# Reading a Binding Face on a Cupin Protein, One Mutation at a Time

Our target is a cupin domain-containing protein from Lactobacillaceae; cupins are known for their compact β-barrel fold. The binder is a small designed protein. Structures and binding effects alike are model predictions here, not experimental findings.

Target sequence: MNITEPKSQFGLGQKITNNPYYNGTIWTHEIPNFEYPMIASSITFSPGVRNNWHSQPSARILMVTDGEGWYQEQGKAAKHLTVGDIVKVPAGVKYWHGATKDSYFTHLILEDWSNSKPIWSDPVSDAEYNLLS

Starting binder sequence: MEEELVKKLAEKIKKEIKKRYGDGDYEFLDSLLSYDKEKGVYNLIFIERNKKAIFAIVQVTAKNEDDFEILNIQKLKLKLKKKR

Modelled complex:
């Protein structure tokens, strides 16, 4: 279901407008009371906003809580994400994700903070992105 | 990694979650191994998909599926309301 305003049941957290690896506004909120090295965050994307292609050395779990988004691993078709969808991102796999063009998009992310530093790559161009329905 | 051990642990840990917190249909999602493999700590991740989905992270040490210790259970209640 499309949403026309940013939403997070955990709170939006910090608004970020100048991250070079994202093409627009996102919000990040670290969810408290997790034991290190486990970390959980809520991440909200503005419509049309996505990150660059990237990978990290440890696996991640993404769970959609609000809105609609896209997820794509290198070499595979993009997957349309809706509330309740869960993505298991394998360690070392190059991928991107973000909101659809018509909706804000919020997901939970679970990760091992001790080994999760991303290796960033190219942006997802408007031409590539606009091919997604 | 011991994928077969993790699957067996997940089944036993589901039973323990139900015993402690009541019945639910918990689904094992995956494990995230701790940064220190010598300690043998696994973070097993479960979800119960109902009106108030419960996302459980169970931190466990194990020698085998019959000799394990739950160190911590962290829960995150989600409102994943079905589209009506």

The target's site mixes three kinds of surface. Its strands offer an oily patch: M38, I61, M63, L108 and L110. A loop carries N33, F34 and E35. Charged residues, K88, E111 and D112, sit around the patch.

The starting binder laid its β-strands over this site. L32, I45, I47, F55, I57 and L76 covered oily target residues, while Q74 reached the loop. This was our first working design.

## Trial 1: D30E + N72S

Binder D30, on strand 1, lightly met target K88. N72, on strand 4, grazed target E35. The mutations lengthened one acid and replaced an amide with a small hydroxyl.

This was the target with the D30E + N72S variant, predicted to associate far less readily than the working design, which we kept. The model found no dependable placement, so there were no new contacts to read. Serine's shorter reach may have mattered, but the pair cannot be separated.

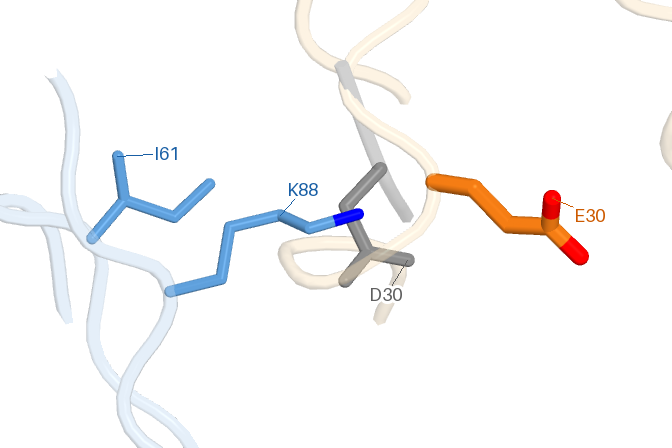
Close-up of D30E laid onto the earlier design's pose, with the old side chain gray, the new one orange, and target residues I61 and K88 blue. Only one of the repeated predictions is pictured each time, with dashes for its possible hydrogen bonds; the discussion ignores those that don't recur across predictions.

## Trial 2: Q74E

Q74 sat on strand 4 of the binder. Its side chain hydrogen-bonded to the backbone of target N33 and E35 and rested against F34. The mutation kept the size roughly constant and added a negative charge.

Carrying Q74E, the binder was predicted to form a weaker interaction than the working design's, so Q74 stayed. No trustworthy pose emerged. A likely reason is that the new charge sat poorly near the target's own acid, E35.

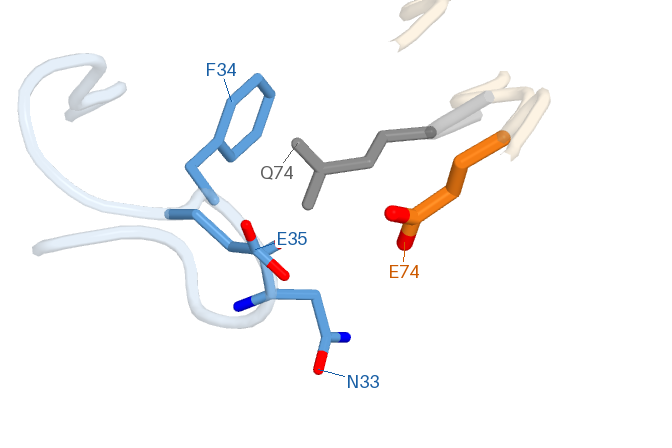
Close-up of Q74E with target residues N33, F34 and E35.

## Trial 3: I17L + K18E

Both residues lay on binder helix 1, and neither had a lasting contact with the target. One mutation reshaped an oily side chain; the other reversed a charge.

The model said I17L + K18E left the interface essentially intact. With no gain, the working design was unchanged. The new residues made no steady target contacts either, and their distance from the site probably explains the small effect.

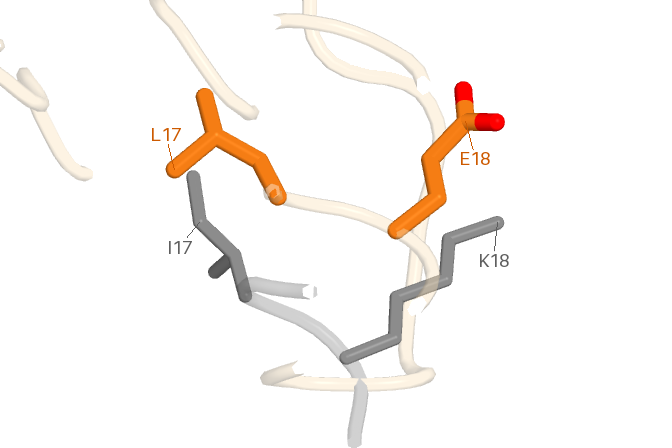
Close-up of I17L + K18E, with no target residue close enough to be drawn.

## Trial 4: D30W + Q74W

This trial put a large aromatic at two positions. D30 had brushed target K88; Q74 had bonded to the backbone of N33 and E35 and covered F34.

Our model suggested that D30W + Q74W severely hindered recognition of the target, and we set the variant aside. It gave no reliable pose. Tryptophan's bulk, together with the loss of D30's charge and Q74's amide, is a plausible cause, though the two positions cannot be judged apart.

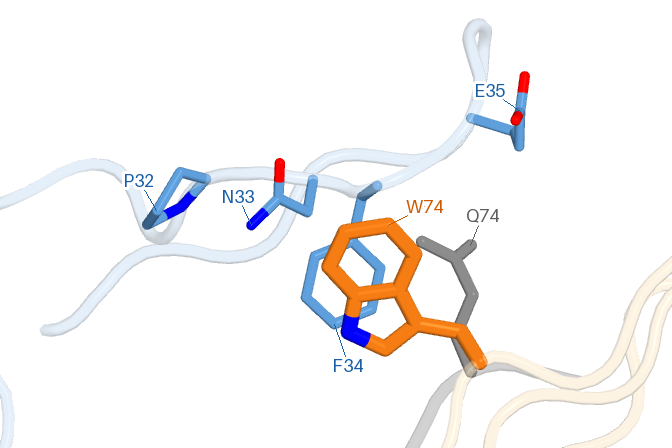
Close-up of Q74W laid onto the earlier design's pose, with target residues P32, N33, F34 and E35.

## Trial 5: Q74K + K77F

Q74 again started with its loop contacts at N33, F34 and E35. Its strand neighbor K77 only skimmed target Q9 and F10. Now 74 became positive and 77 became aromatic.

The Q74K + K77F variant was predicted to associate less readily with the target than the working design, which remained in place. Once more the pose was too uncertain to interpret. Lysine lacks glutamine's neutral amide, which may have cost the loop contacts, but K77F could also have contributed.

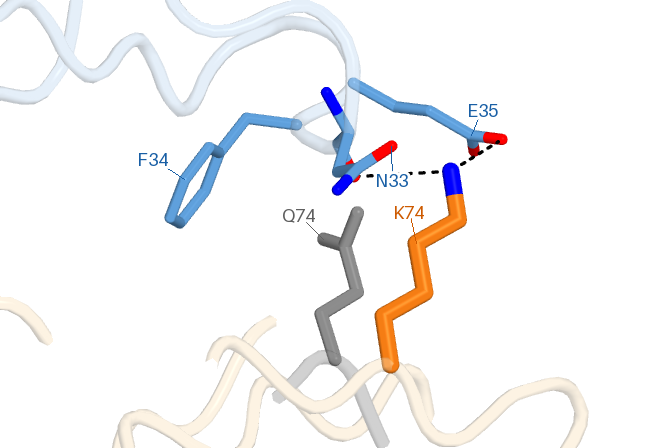
Close-up of Q74K with target residues N33, F34 and E35.

## Trial 6: R49M + Q74D

R49, on binder strand 2, lightly touched target G84 and I86. Q74 still held the N33–E35 loop. The mutations exchanged a positive charge for an oily chain and an amide for a shorter acid.

Carrying R49M + Q74D, the binder was predicted to form a weaker interaction than before, and neither mutation was carried forward. No firm pose was available. Aspartate's charge and shorter reach both looked unfavorable for the loop, but R49M leaves the cause unsettled.

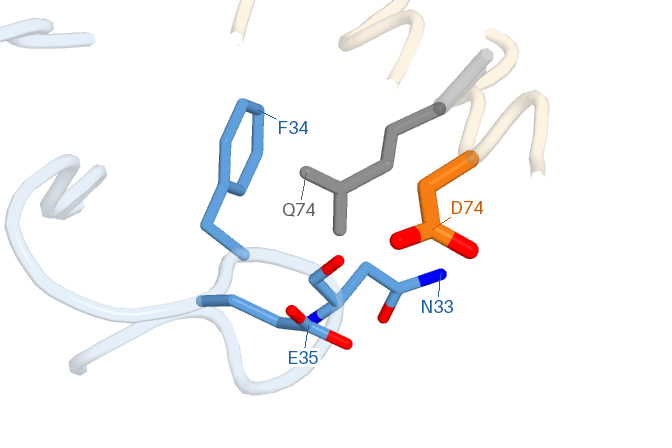
Close-up of Q74D with target residues N33, F34 and E35.

## Trial 7: Y35I

Y35 sat on binder strand 1, without a steady target contact. The mutation replaced its aromatic ring with a branched oily chain.

The model said Y35I left the interface about as strong as before, so Y35 stayed in the working design. The pose shifted: I35's backbone bonded to target S114, and Q59's side chain reached the backbone of E35. Meanwhile F55 lost L110, and L76 lost I31 and L108. These exchanges may have roughly balanced.

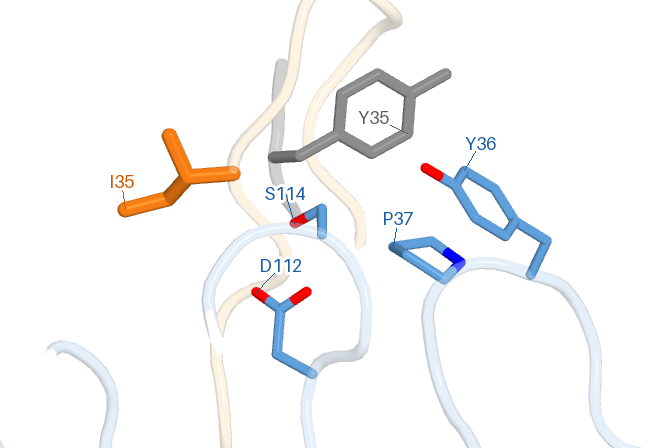
Close-up of Y35I with target residues Y36, P37, D112 and S114.

## Trial 8: L32V + Y35R

L32 packed against target M38 and A59; Y35 still had no firm partner. One mutation trimmed an oily side chain, and the other introduced a positive charge.

Our model suggested that L32V + Y35R enhanced recognition of the target. Both mutations entered the working design. V32 now met M38 and I61, while R35's backbone bonded to D112 and S114. The pose moved, and D30 formed a salt bridge with K88. Arginine's charge may have suited the acidic neighborhood of D112, but this trial alone could not credit either mutation.

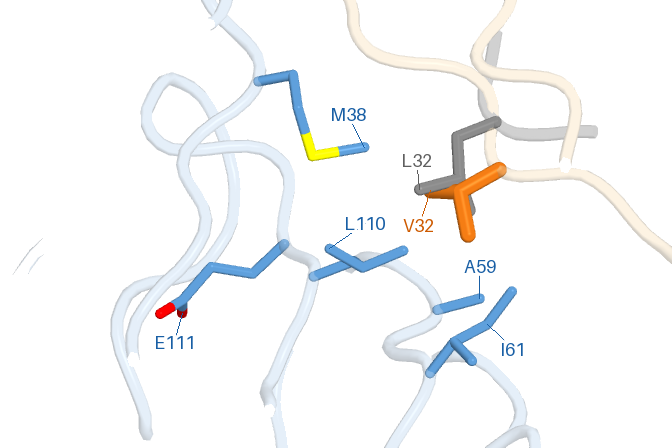
Close-up of L32V with target residues M38, A59, I61, L110 and E111.

## Trial 9: R35Y

This restored tyrosine at 35 while leaving V32 in place. R35 had been making backbone hydrogen bonds to target D112 and S114.

The R35Y variant was predicted to associate less readily than the working design, so R35 was retained. Y35 merely grazed P37, and both backbone bonds were gone. With only this position changed, the result supported arginine here, plausibly because its positive charge suits nearby D112.

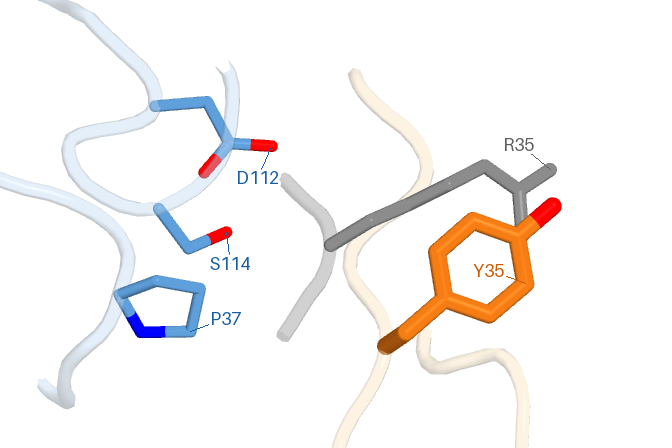
Close-up of R35Y with target residues P37, D112 and S114.

## Trial 10: I45L + L78K

I45, on strand 2, packed against target I61, M63 and L110. L78, on strand 4, covered F10 and T65. The first mutation kept an oily residue; the second brought in a charge.

Carrying I45L + L78K, the binder was predicted to form a far weaker interaction, and the working design stood. There was no dependable pose. Lysine's charge probably fitted poorly beside F10, although I45L was not tested separately.

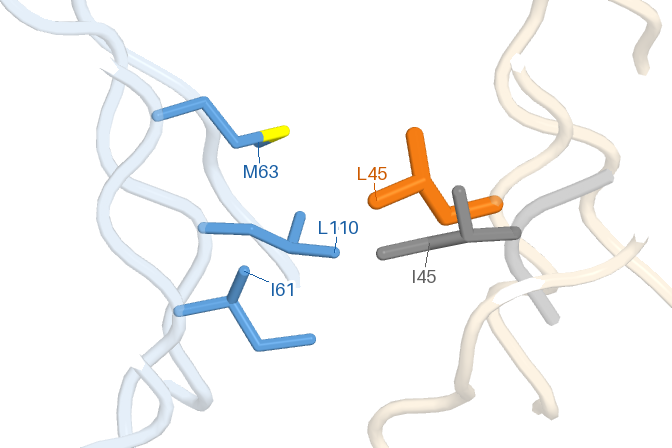
Close-up of I45L with target residues I61, M63 and L110.

## Trial 11: L80A + K81Y

These neighbors occupied a binder loop. L80 packed on target I86. K81 formed a salt bridge with D85, a side-chain hydrogen bond to T82 and a backbone pairing with G84.

The model said L80A + K81Y weakened the interface, so both original residues remained. A80 and Y81 only brushed G84. L29 and I54 gained contact with I86, but I45 lost M63. Losing leucine's bulk and lysine's charge offers a reasonable joint explanation.

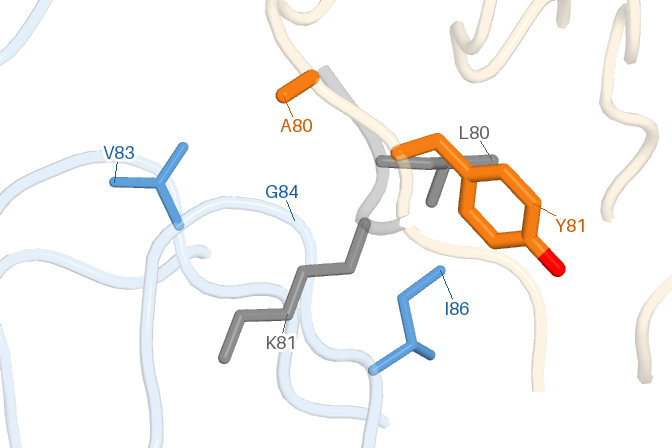
Close-up of L80A + K81Y, with the old binder laid onto the new pose and target residues V83, G84 and I86.

## Trial 12: S34M + N72Q

S34, on strand 1, touched target P37 and D112. N72's side chain bonded to the backbone of N33. Both mutations supplied longer side chains.

Our model suggested that S34M + N72Q hindered recognition of the target; the working design did not change. M34 reached M38, A59 and D112, and Q72 bonded to the backbone of both N33 and E35. Yet V32 lost M38, and R35 lost its backbone bonds to D112 and S114. Methionine's bulk may have disturbed its neighbors.

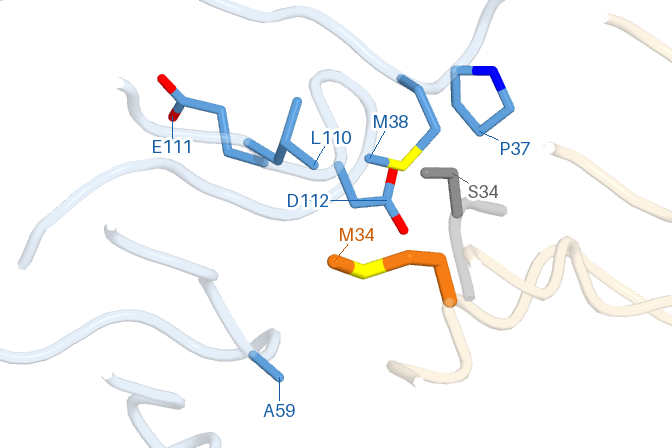
Close-up of S34M with target residues P37, M38, A59, L110, E111 and D112.

## Trial 13: S34D + Q59N

S34 again began beside P37 and D112. Q59, on strand 3, packed on F34 and E35 and used its side chain to bond to E35's backbone. The changes added an acid at 34 and shortened the amide at 59.

The S34D + Q59N variant was predicted to associate less readily than the working design, and was not adopted. D34 kept only P37; N59 lost all steady contact. R35 gained a salt bridge with D112, but D30 lost its own with K88. Repulsion between D34 and D112, and asparagine's shorter reach, could both have contributed.

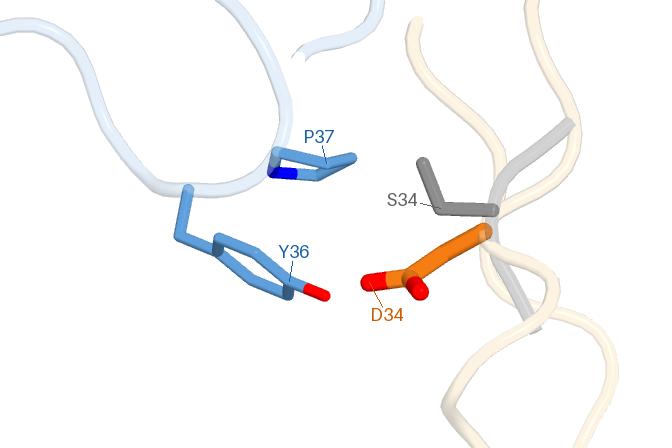
Close-up of S34D, with the old binder laid onto the new pose and target residues Y36 and P37.

## Trial 14: I57V + K81Y

I57, on strand 3, packed against target F34 and L110. K81 still had its salt bridge with D85 and bonds to T82 and G84. Here a smaller oily residue accompanied an aromatic replacement for lysine.

Carrying I57V + K81Y, the binder was predicted to form a weaker interaction, leaving the working design as it was. V57 kept F34 but lost L110; Y81 just grazed V83. The smaller side chain and missing positive charge are both plausible contributors.

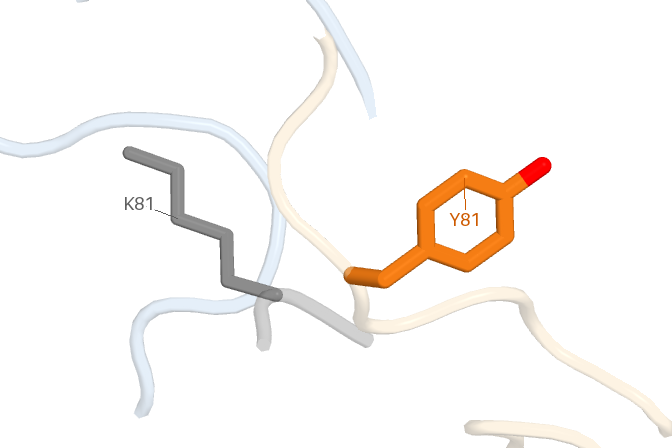
Close-up of K81Y, with the old binder laid onto the new pose and no target residue close enough to be drawn.

## Trial 15: S34T + D36F

S34 touched target P37 and D112, while D36, also on strand 1, packed on target Y36. The mutations added a methyl group at 34 and an aromatic ring at 36.

The model said S34T + D36F weakened the interface, and neither was kept. Locally, contacts increased: T34 added M38, and F36 added P37. Elsewhere, L80 lost I86 and K81 lost its bond to T82. The contacts do not settle why the overall prediction fell.

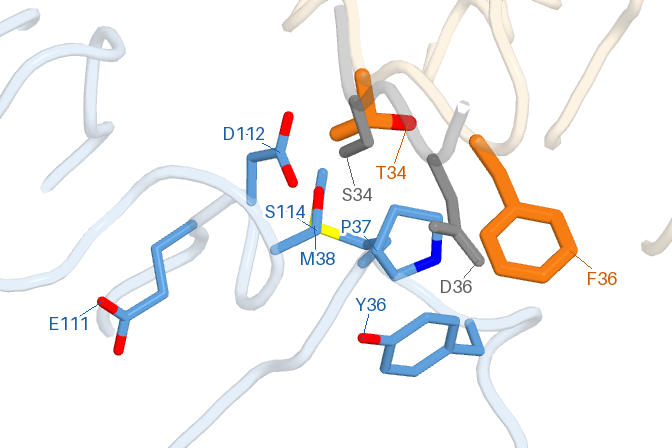
Close-up of S34T + D36F with target residues Y36, P37, M38, E111, D112 and S114.

## Trial 16: Q74E

This mutation returned in a changed setting: Q74 now packed on F34 without its earlier side-chain hydrogen bonds.

Our model suggested that Q74E hindered recognition of the target, so glutamine stayed. E74 still packed on F34, while D30 and I54 gained contacts with K88 and I86. The contact list therefore showed no clear loss. An unfavorable negative charge near E35 remains a possible explanation.

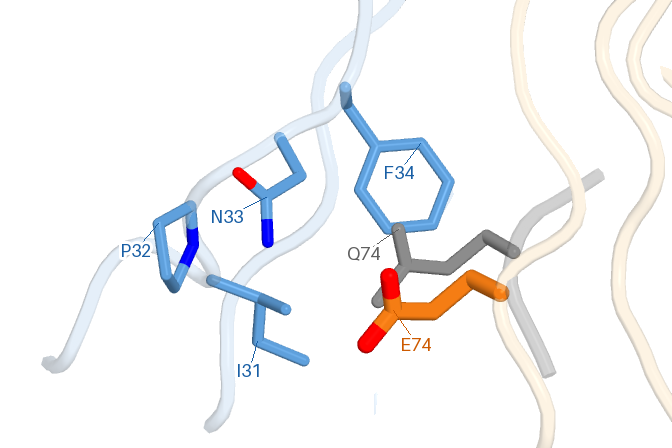
Close-up of Q74E with target residues I31, P32, N33 and F34.

## Trial 17: V32L + F55Y

V32 packed on target M38 and I61. F55, on strand 3, had no steady partner in the current pose. One mutation restored leucine at 32; the other added a hydroxyl to the aromatic ring at 55.

The V32L + F55Y variant was predicted to associate far more readily than the previous working design, and replaced it. L32 met A59, I61, L110 and E111. Y55 packed on M63, V64, T65, G84 and I86, and its side chain bonded to the backbone of V64, G84 and D85. Leucine's size and tyrosine's added polarity may both have helped; their shares remain unknown.

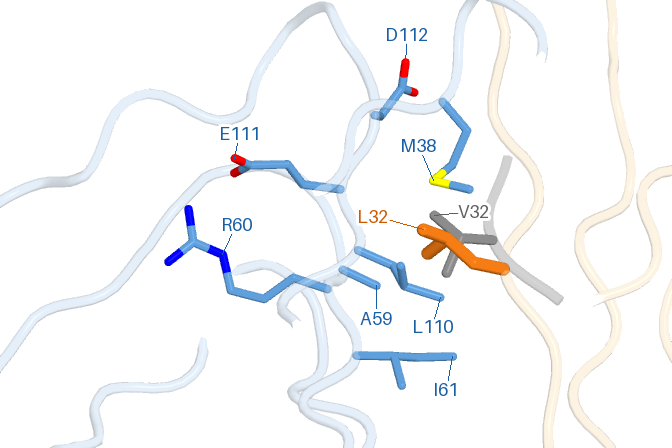
Close-up of V32L with target residues M38, A59, R60, I61, L110, E111 and D112.

## Trial 18: A53G

A53, on strand 3, had no steady target contact. The mutation removed its methyl group.

Carrying A53G, the binder was predicted to form a stronger interaction than the working design's, so glycine was carried forward. G53 made no direct contact. Instead, D30 gained I61, and L32 gained M38 and R60, while S34 lost P37 and M38. Glycine's flexibility may have allowed a small adjustment, but the contacts do not prove it.

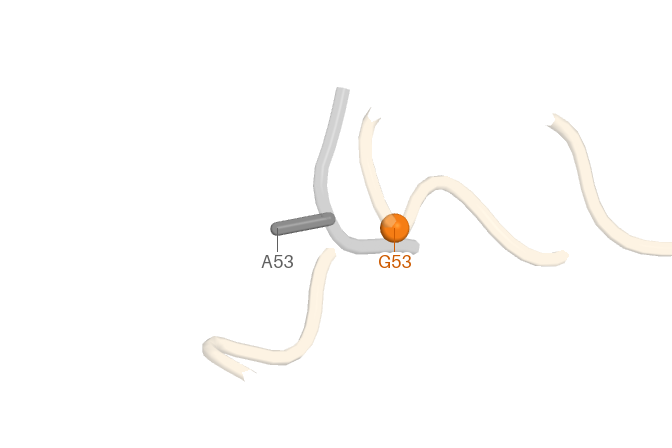
Close-up of A53G, with no target residue close enough to be drawn.

The A53G variant was the best design overall, with predicted binding far stronger than the start's. It differs from the start by Y35R, F55Y and A53G; position 32 went to valine and came back to leucine.

Final binder sequence: MEEELVKKLAEKIKKEIKKRYGDGDYEFLDSLLSRDKEKGVYNLIFIERNKKGIYAIVQVTAKNEDDFEILNIQKLKLKLKKKR

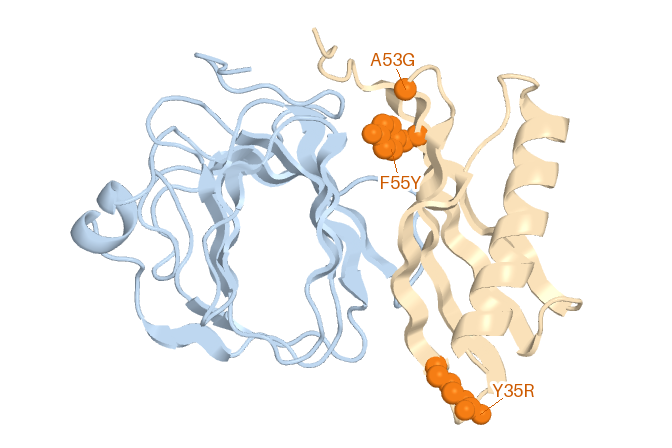
The whole final complex, with the target pale blue, the binder pale orange, and side chains that differ from the start shown as orange spheres.

## What this target wants from a binder

The predictions favor an oily core over target M38, I61, M63, L108 and L110. In the final model, binder L32, I45, I47, I57 and L76 supply it. Leucine at 32 accompanied the large gain, but valine had also appeared in an improved design, so its separate value is unsettled. Shrinking I57 or placing a charge at 78 looks risky, though both were tested in pairs.

At the N33–E35 loop, the predictions favor neutral, polar glutamine at 74. Glutamate alone did worse in two settings; aspartate, lysine and tryptophan also did worse, each with a companion mutation. Q59 suits the same loop, with its side chain bonding to E35's backbone.

Near the charged edges, D30 pairs with target K88, and arginine at 35 has direct support from its reversal to tyrosine. Small, neutral S34 fits beside D112; its larger or acidic replacements all fared worse, but never alone.

Tyrosine at 55 is promising, though it arrived with leucine at 32, and its hydrogen bonds were not retained in the final pose. Glycine at 53 was favored on its own, a reminder that a residue without target contacts can still matter. The broad advice is to cover the oily patch, match charge at its edges, and avoid putting charge or excess bulk against the F34 loop.